Reading the Interface of a Minibinder for a MarR Family Regulator

The starting design is a helical minibinder of 77 residues, and the model cannot place it on its target with any confidence. The target is a MarR family transcriptional regulator from Halanaerobiales, possibly just one domain of it. All structures and effects described here come from structure prediction, and none from experiment.

Target sequence: MNLDERINIAERILTDFVEIIFEHVSEVDKDFSIEEHFLIELIGQRESATMSELASFFSTPPTTMTSIVNRLIEKGYLSRCRSEKDRRVVLISLSAKGEEYYRNHKQEYKGIFKKYLFNLSEEELKKTSQLLAKVKKALLNK

Starting design: SRRSRLLKSIFYYALMVIRVDGDYELGLKLLRFVLENADDDDDDDRELKSKVREVIREVMEKTGNSKVRRLARRILS

Structure prediction before any mutation:
């Protein structure tokens, strides 16, 4: 199998798998966009962050990041406070509700991508792609 | 589009993998996937590709691991 064929198979596996996850997430949890999920995950990992740090991490304009953060504060998942080190600095952190979400969903996407995509042989990638195509057809043909 | 939102989500996941978990090989492979599947005729996808290339370049320049640097260079070439 040449490199182009291997990339095409990997691309197909990833696409099919993400569509399966997207269908699952759409049926189970309507509370968050994917962007909001990763924002909660990052803040949970770092305990707190400034707006500037969040915008830089996600390569997102500060005004856009402010809107996303404000929406999560309104939903009760994030909170704002002044840094004890420098009270001019505003820190964003998880609320109690955000901590619960973080603990329950930690590693969800990492585990799925790593488990199914990382470390597969060429033969396993091909077989996995064929299997996922069959599962996708069964799930989406209703 | 749903595909463009999906590619952006993969980008965010790759940032977590690289910058939080330190798994540069997986992260770079995810970024390569985004580059290969972005639509050059879509403004949002073009912007996403620019962000992806910036992250890959940063990894290539700052990594002390020659295998990671070679992978990053290959993806950018």
């Amino acid at each position: 199998m040449n490199l182009d064929e291997r990339i095409n198979i990997a691309e197909r596996i990833l696409t099919d798998f993400v569509e399966i996850i997207f269908e699952h997430v759409s049926e189970v949890d309507k509370d968050f966009s994917i962007e909001e999920h990763f924002l909660i995950e990052l803040i949970g990992q770092r305990e707190s962050a400034t707006m500037s740090e969040l915008a830089s991490f996600f390569s997102t304009p500060p005004t856009t990041m402010t809107s996303i953060v404000n929406r999560l504060i309104e939903k009760g998942y994030l909170s704002r406070c002044r840094s004890e080190k420098d009270r001019r600095v505003v820190l964003i952190s998880l609320s109690a509700k955000g901590e619960e979400y973080y603990r329950n969903h930690k590693q969800e996407y990492k585990g799925i991508f790593k488990k199914y995509l990382f470390n597969l042989s060429e033969e396993e990638l091909k077989k996995t792609s064929q299997l996922l195509a069959k599962v996708k057809k069964a799930l989406l043909n209703k | 589009s749903r595909r463009s939102r999906l590619l952006k989500s993969i980008f965010y996941y790759a940032l977590m993998v690289i910058r939080v978990d330190g798994d540069y090989e997986l992260g770079l492979k995810l970024l390569r996937f985004v580059l290969e599947n972005a639509d050059d005729d879509d403004d949002d996808d073009r912007e996403l590709k620019s962000k992806v290339r910036e992250v890959i370049r940063e990894v290539m320049e700052k990594t002390g691991n020659s295998k990671v640097r070679r992978l990053a260079r290959r993806i950018l070439s």

Each design makes substitutions in the best binder so far, called the incumbent, and is compared with it.

Problem. Is the D21E, K51R design a weaker or stronger predicted partner for the target?

Solution. Apparently neither, so the start remains the incumbent. Both substitutions, in helices 1 and 3, keep their charge, and the binder has no reliable pose before or after.

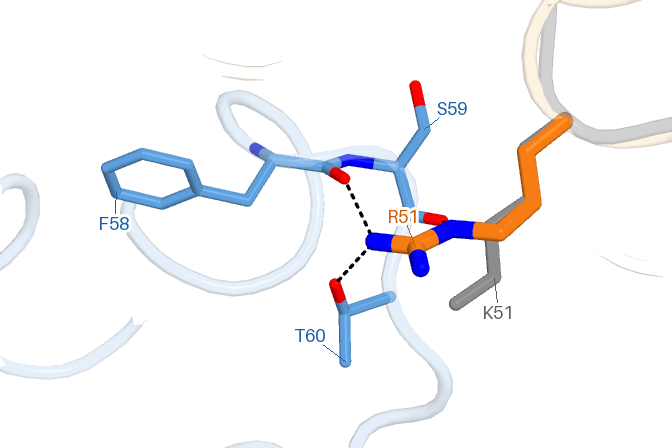
K51R near target F58, S59 and T60, with the old binder laid onto the new pose, the old side chain gray, the new one orange and target residues blue. Throughout, dashed lines are the polar contacts of just the one model drawn; the text follows the consensus of the predictions, so the two can differ.

Problem. Where does the S9E, M16E design land relative to the incumbent?

Solution. Below it, by prediction. Helix 1 gains two negative charges, one replacing a hydrophobic side chain, but with no trustworthy pose the contacts cannot explain the drop.

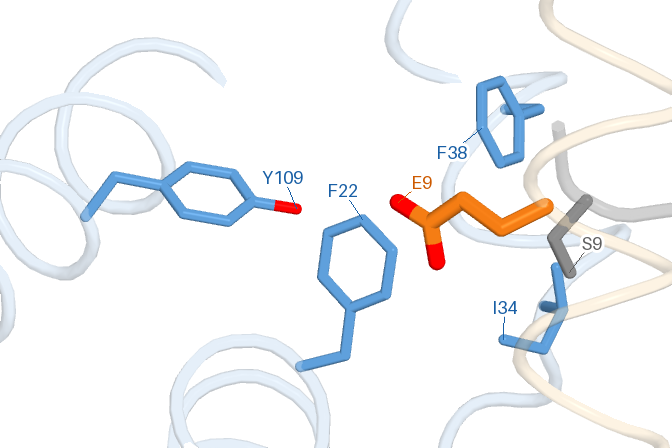
S9E with target F22, I34, F38 and Y109.

Problem. May I ask whether L15M is bad news for predicted binding?

Solution. Yes, it is bad news. A branched leucine in helix 1 becomes a more flexible methionine. The placement is still uncertain, so the cause is unclear.

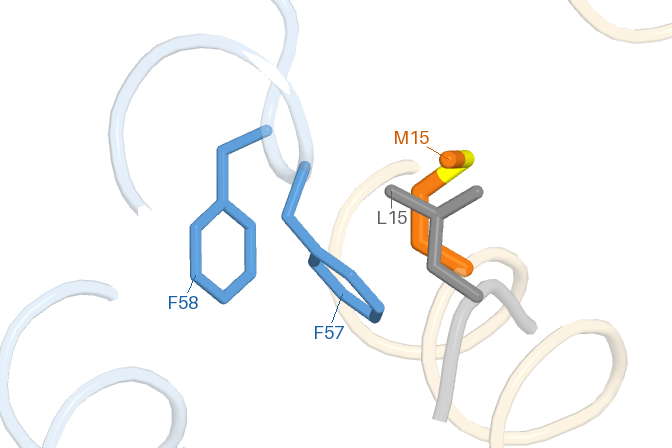
L15M beside target F57 and F58.

Problem. Determine whether predicted binding rises after R19L and F33L.

Solution. No, it falls. Helix 1 loses a positive charge and helix 2 an aromatic ring. Neither binder settles on the target, and the two effects cannot be separated.

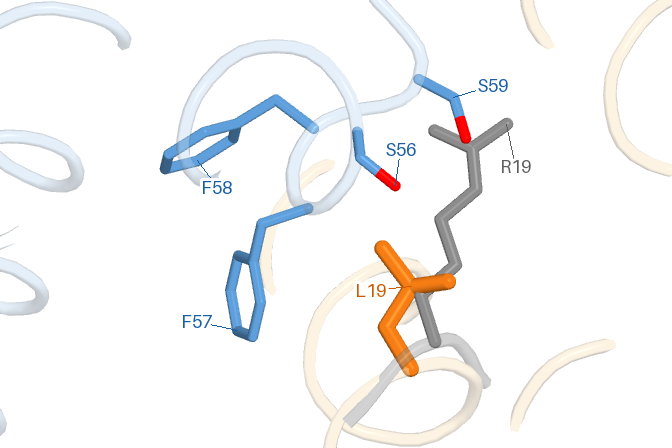
R19L near target S56, F57, F58 and S59, with the old binder laid onto the new pose.

Problem. Is the D21S, N37Y design expected to be a weaker or stronger partner?

Solution. Neither, it appears. Y37 in helix 2 rests against the target's L14, while S21 in helix 1 finds no lasting contact. The new contact brings no clear gain, and the start stays the incumbent.

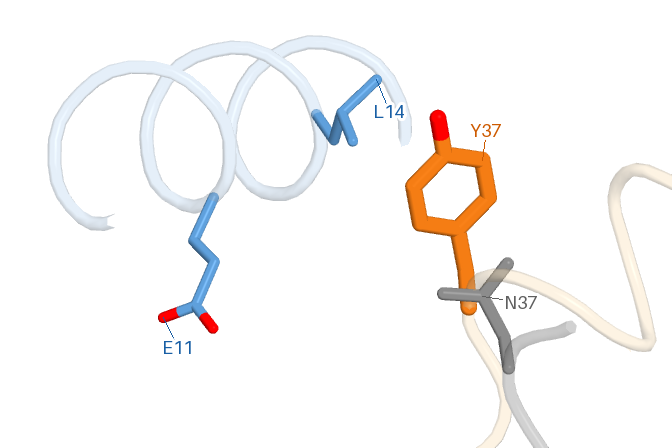
N37Y with target E11 and L14.

Problem. Where does the K29I, F33H design land against the incumbent?

Solution. Above it in the prediction, and it becomes the incumbent. Where the start had no dependable pose, helix 2 now lies against the target. I29 packs against target E11, and H33 touches target T15 and E19, hydrogen bonding to the latter. Histidine offers a ring with polar nitrogens, which may suit this acidic surface better than phenylalanine, though either substitution could be responsible.

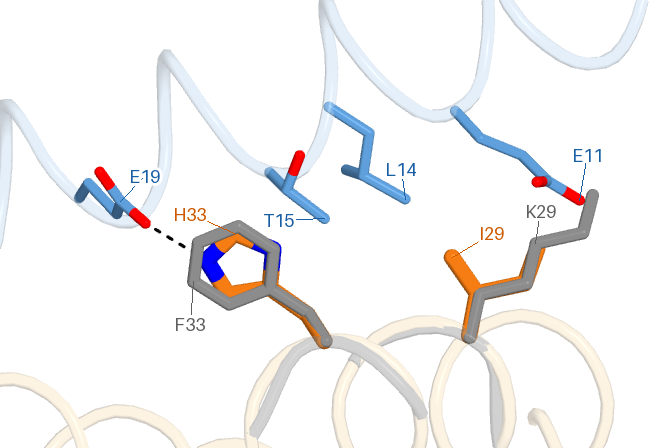
F33H and K29I with target E11, L14, T15 and E19, the old binder laid onto the new pose.

Problem. Are Y13I and L15V bad news for modelled binding?

Solution. Yes, very bad news. In the incumbent, Y13 lies against the target's V18, F22 and F38, and L15 against its F57 and F58. With both shortened, the pose becomes unreliable. Smaller, beta-branched side chains probably cover these hydrophobic surfaces poorly, and they also favor a helix less.

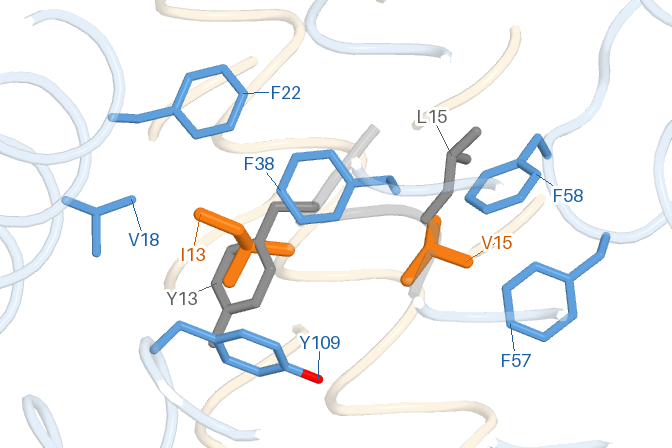
Y13I and L15V with target V18, F22, F38, F57, F58 and Y109.

Problem. Determine whether computed binding rises after R3H.

Solution. No, it stays flat, and R3 is kept. Neither side chain at this spot near the start of helix 1 touches the target consistently, which probably explains the indifference.

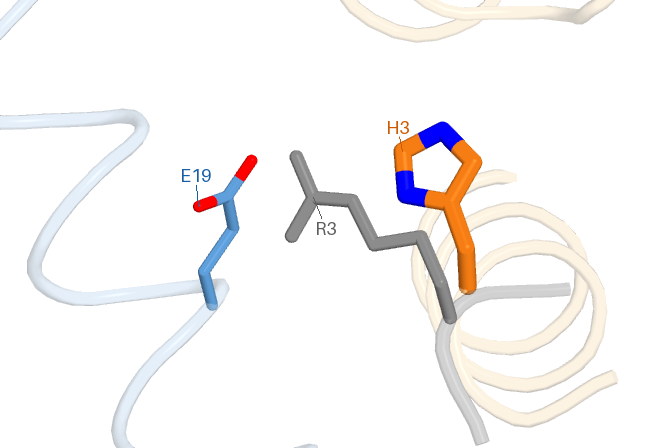
R3H with target E19.

Problem. Does I29A make a weaker or stronger predicted partner?

Solution. Weaker, it appears. Alanine still touches target E11, as isoleucine does. Elsewhere, the binder's L30 picks up target T15 while its L6 loses target F22. The larger side chain may bury more surface and hold helix 2 in a better position.

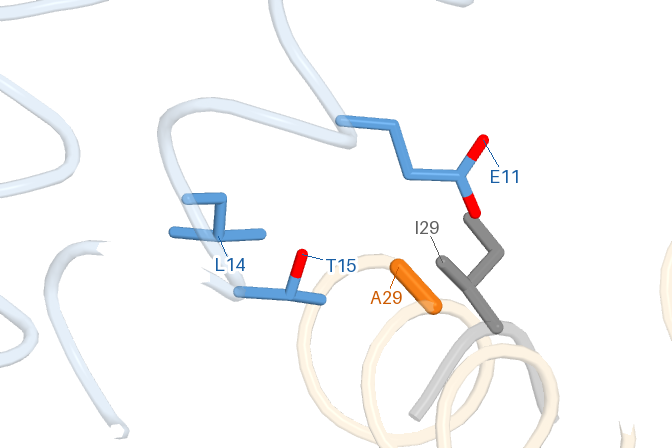
I29A with target E11, L14 and T15.

Problem. Where does the Y12R, L15M design land relative to the incumbent?

Solution. Far below it, as modelled, and the pose is no longer dependable. Y12 normally nestles among the target's I34, E35, F38 and F58, with L15 on target F57 and F58. A charged arginine seems a poor match for this mostly hydrophobic site, but L15M already hurt on its own and may share the blame.

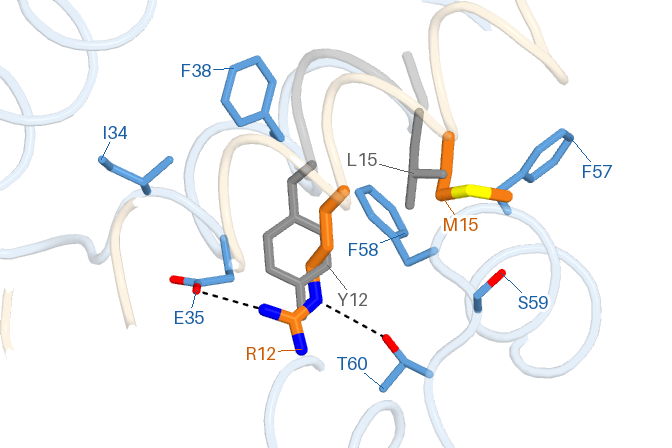
Y12R and L15M with target I34, E35, F38, F57, F58, S59 and T60.

Problem. May I ask whether L15I is bad news for predicted binding?

Solution. No, it is neither good nor bad, and L15 stays. Isoleucine keeps target F57 but lets go of F58. Matching leucine's size and branched, hydrocarbon character may be enough here, so beta-branching alone need not be harmful.

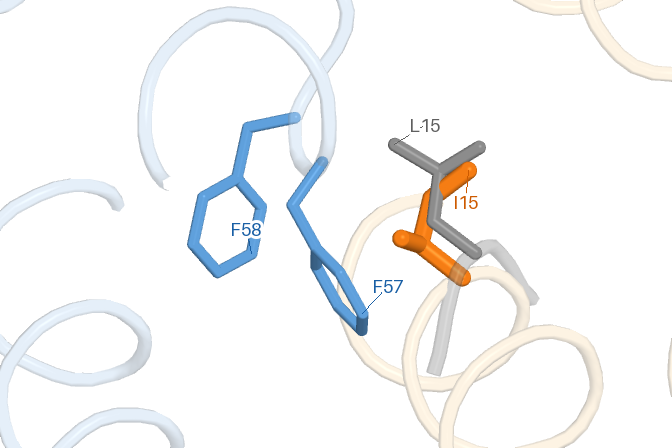
L15I beside target F57 and F58.

Problem. Determine whether predicted binding rises after V20K.

Solution. No, it holds level, and the incumbent stands. At the end of helix 1, valine's contact with target F57 gives way to lysine's packing and hydrogen bond with target Q45. The binder's R19 also gains a hydrogen bond to target S59. The gains and the loss may cancel.

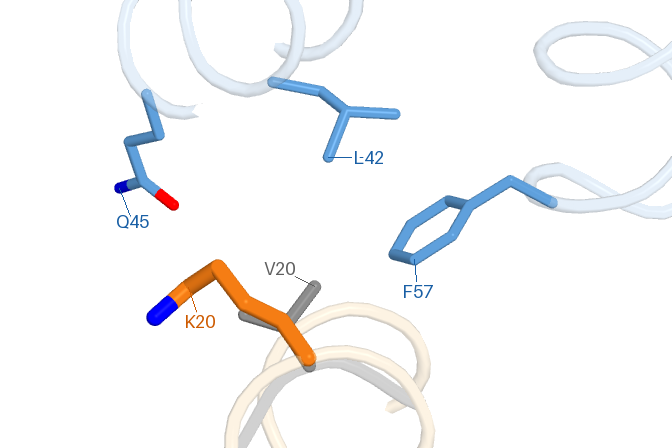
V20K with target L42, Q45 and F57.

Problem. Is the L15F, R19K design a weaker or stronger partner in the model?

Solution. Weaker, it seems. F15 still meets target F57 and F58. K19 touches target F57 but lacks arginine's hydrogen bond to its backbone, and the binder's V20 loses F57 too. The missing bond, the bulkier ring or both could account for the decline.

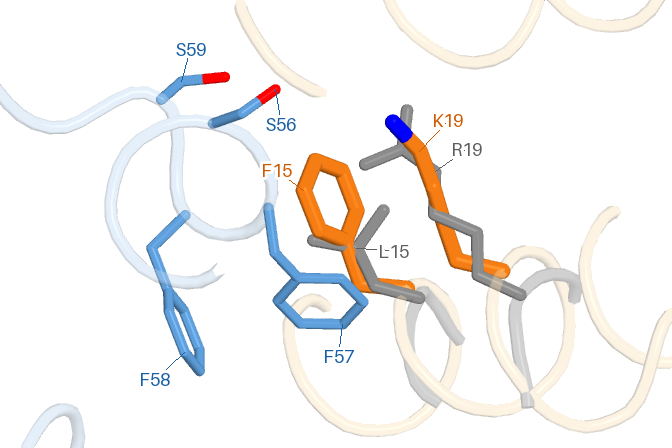
R19K and L15F with target S56, F57, F58 and S59.

Problem. Where does the L15R, I29T design land against the incumbent?

Solution. Below it, by prediction. With L15's packing on target F57 and F58 and I29's on target E11 both disturbed, no reliable pose remains. Each substitution puts a polar group where hydrocarbon made the contact, a plausible cost at either site.

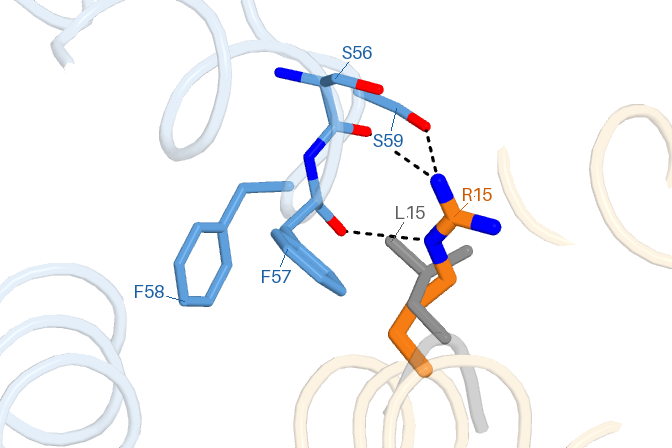
L15R with target S56, F57, F58 and S59.

Problem. Are V20Q and R32K bad news for computed binding?

Solution. No, they are very good news, and this is the new incumbent. Q20 keeps valine's contact with target F57 and also reaches target R46, packing and hydrogen bonding there. K32 in helix 2 preserves arginine's salt bridge to target E11. The binder's R19 gains a hydrogen bond to target S59, while its I10 and L15 lose target E19 and F57, respectively. Glutamine's neutral amide plausibly suits the positive R46 better than lysine would, but it is not tested apart from R32K.

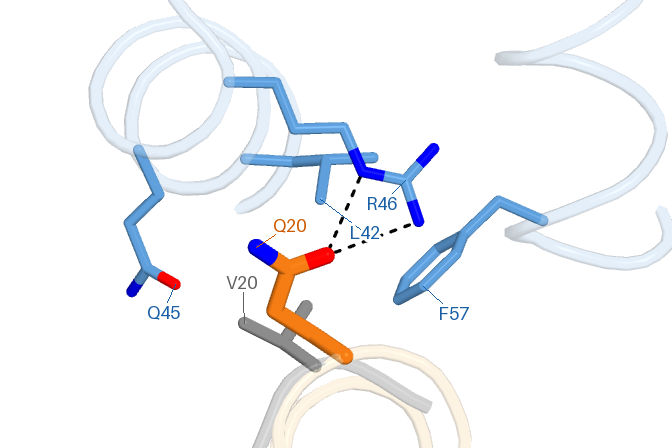
V20Q with target L42, Q45, R46 and F57.

Problem. Determine whether modelled binding rises after M16L and K32A.

Solution. No, it falls. L16 in helix 1 touches target F38, E41, L42 and F57, just as methionine does. A32, however, forfeits the salt bridge to target E11 and has no stable contact. That loss is the likelier cause, although leucine could also fit less well.

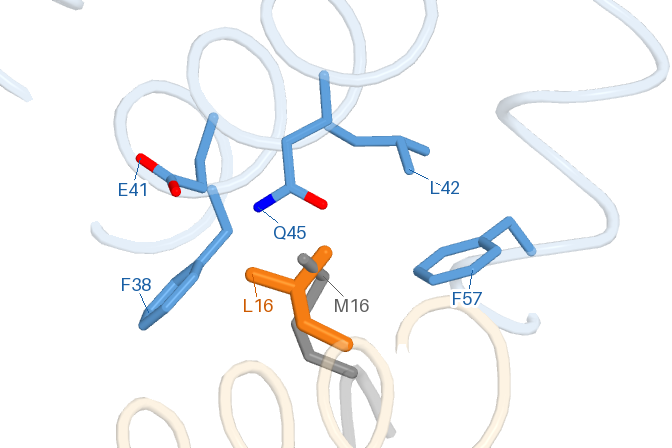
M16L with target F38, E41, L42, Q45 and F57.

Problem. Is the S9F design a weaker or stronger predicted partner?

Solution. Stronger, it appears, and it takes over as incumbent. Serine in helix 1 touches only target F22, whereas phenylalanine reaches target V18, I21, F22, V25, I34 and F38. The ring probably fills a hydrophobic pocket that serine leaves open. Nearby, the binder's R2 switches its salt bridge from target E27 to E19 and its R5 gains target F22, while its Y13 and L30 lose target F22 and V18, respectively.

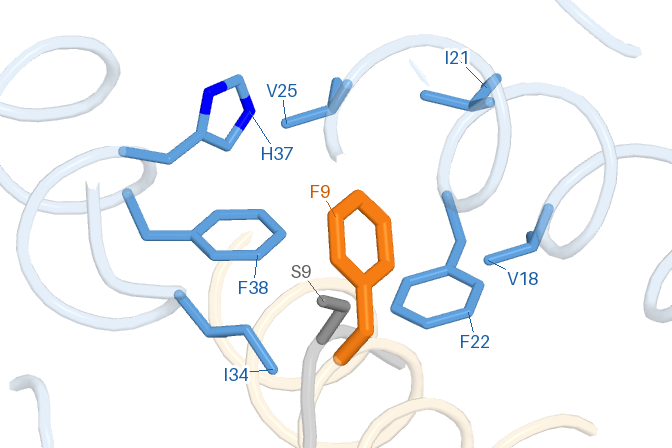
S9F with target V18, I21, F22, V25, I34, H37 and F38.

Problem. Where does the L26A, K51R design land relative to the incumbent?

Solution. Above it in the prediction, so both substitutions are kept. Position 26 in helix 2 only grazes target L14, before and after. In helix 3, lysine merely brushes target S59, but arginine hydrogen bonds to the backbone of target F58. The binder's L30 also gains target T15, and its R74 forms a salt bridge with target D4. K51R showed no benefit earlier alongside D21E, so it may need a settled pose to help, or L26A may be contributing.

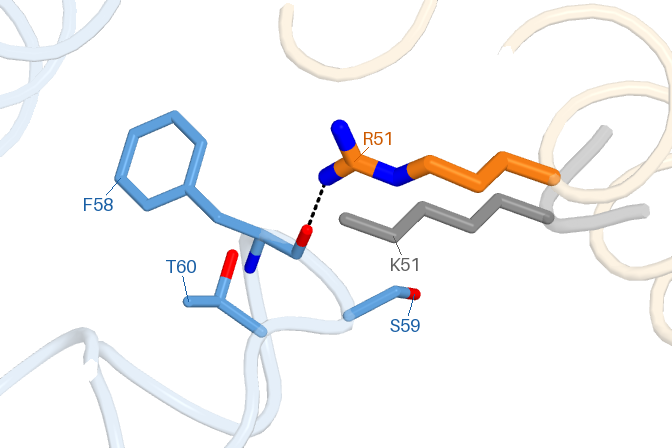
K51R with target F58, S59 and T60.

This last design is the best overall. It carries S9F, V20Q, L26A, K29I, R32K, F33H and K51R, has a confidently modelled interface, and is predicted to bind far better than the start.

Final design: SRRSRLLKFIFYYALMVIRQDGDYEAGLILLKHVLENADDDDDDDRELKSRVREVIREVMEKTGNSKVRRLARRILS

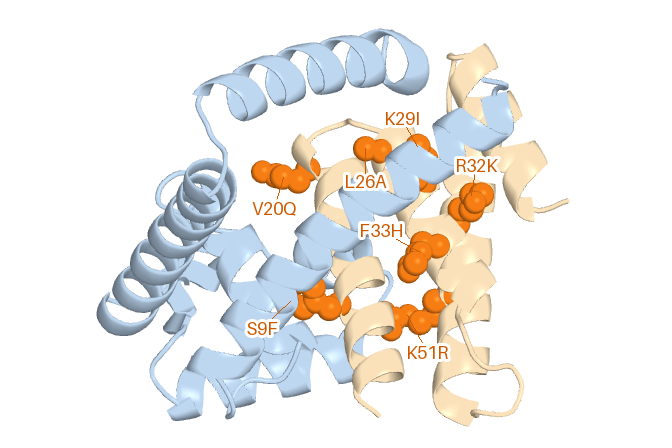
The whole final complex, with the target pale blue, the binder pale orange and side chains that differ from the start as orange spheres.

The predictions favor a hydrophobic face on binder helix 1, with F9, Y12 and Y13 covering the target's patch around V18, I21, F22, I34 and F38. Of these, only F9's contribution is isolated. Beside them, M16 lies on target F38, L42 and F57, and position 15 does best with leucine or isoleucine near target F57 and F58.

Around that core, the predictions favor polar side chains with a partner in reach: glutamine at binder position 20 for target Q45 and R46, and arginines at 19 and 51 for the backbone of target F57 and F58. On helix 2, they favor isoleucine at 29, a positive charge at 32 and histidine at 33, all gathered around target E11. Most of these preferences come from paired substitutions and are correspondingly less certain.

The changes to avoid, going by the designs that fare worse in the model, are putting charge into the hydrophobic face, shrinking its side chains or I29, placing methionine at 15, and giving up R19's backbone hydrogen bond or the salt bridge to target E11.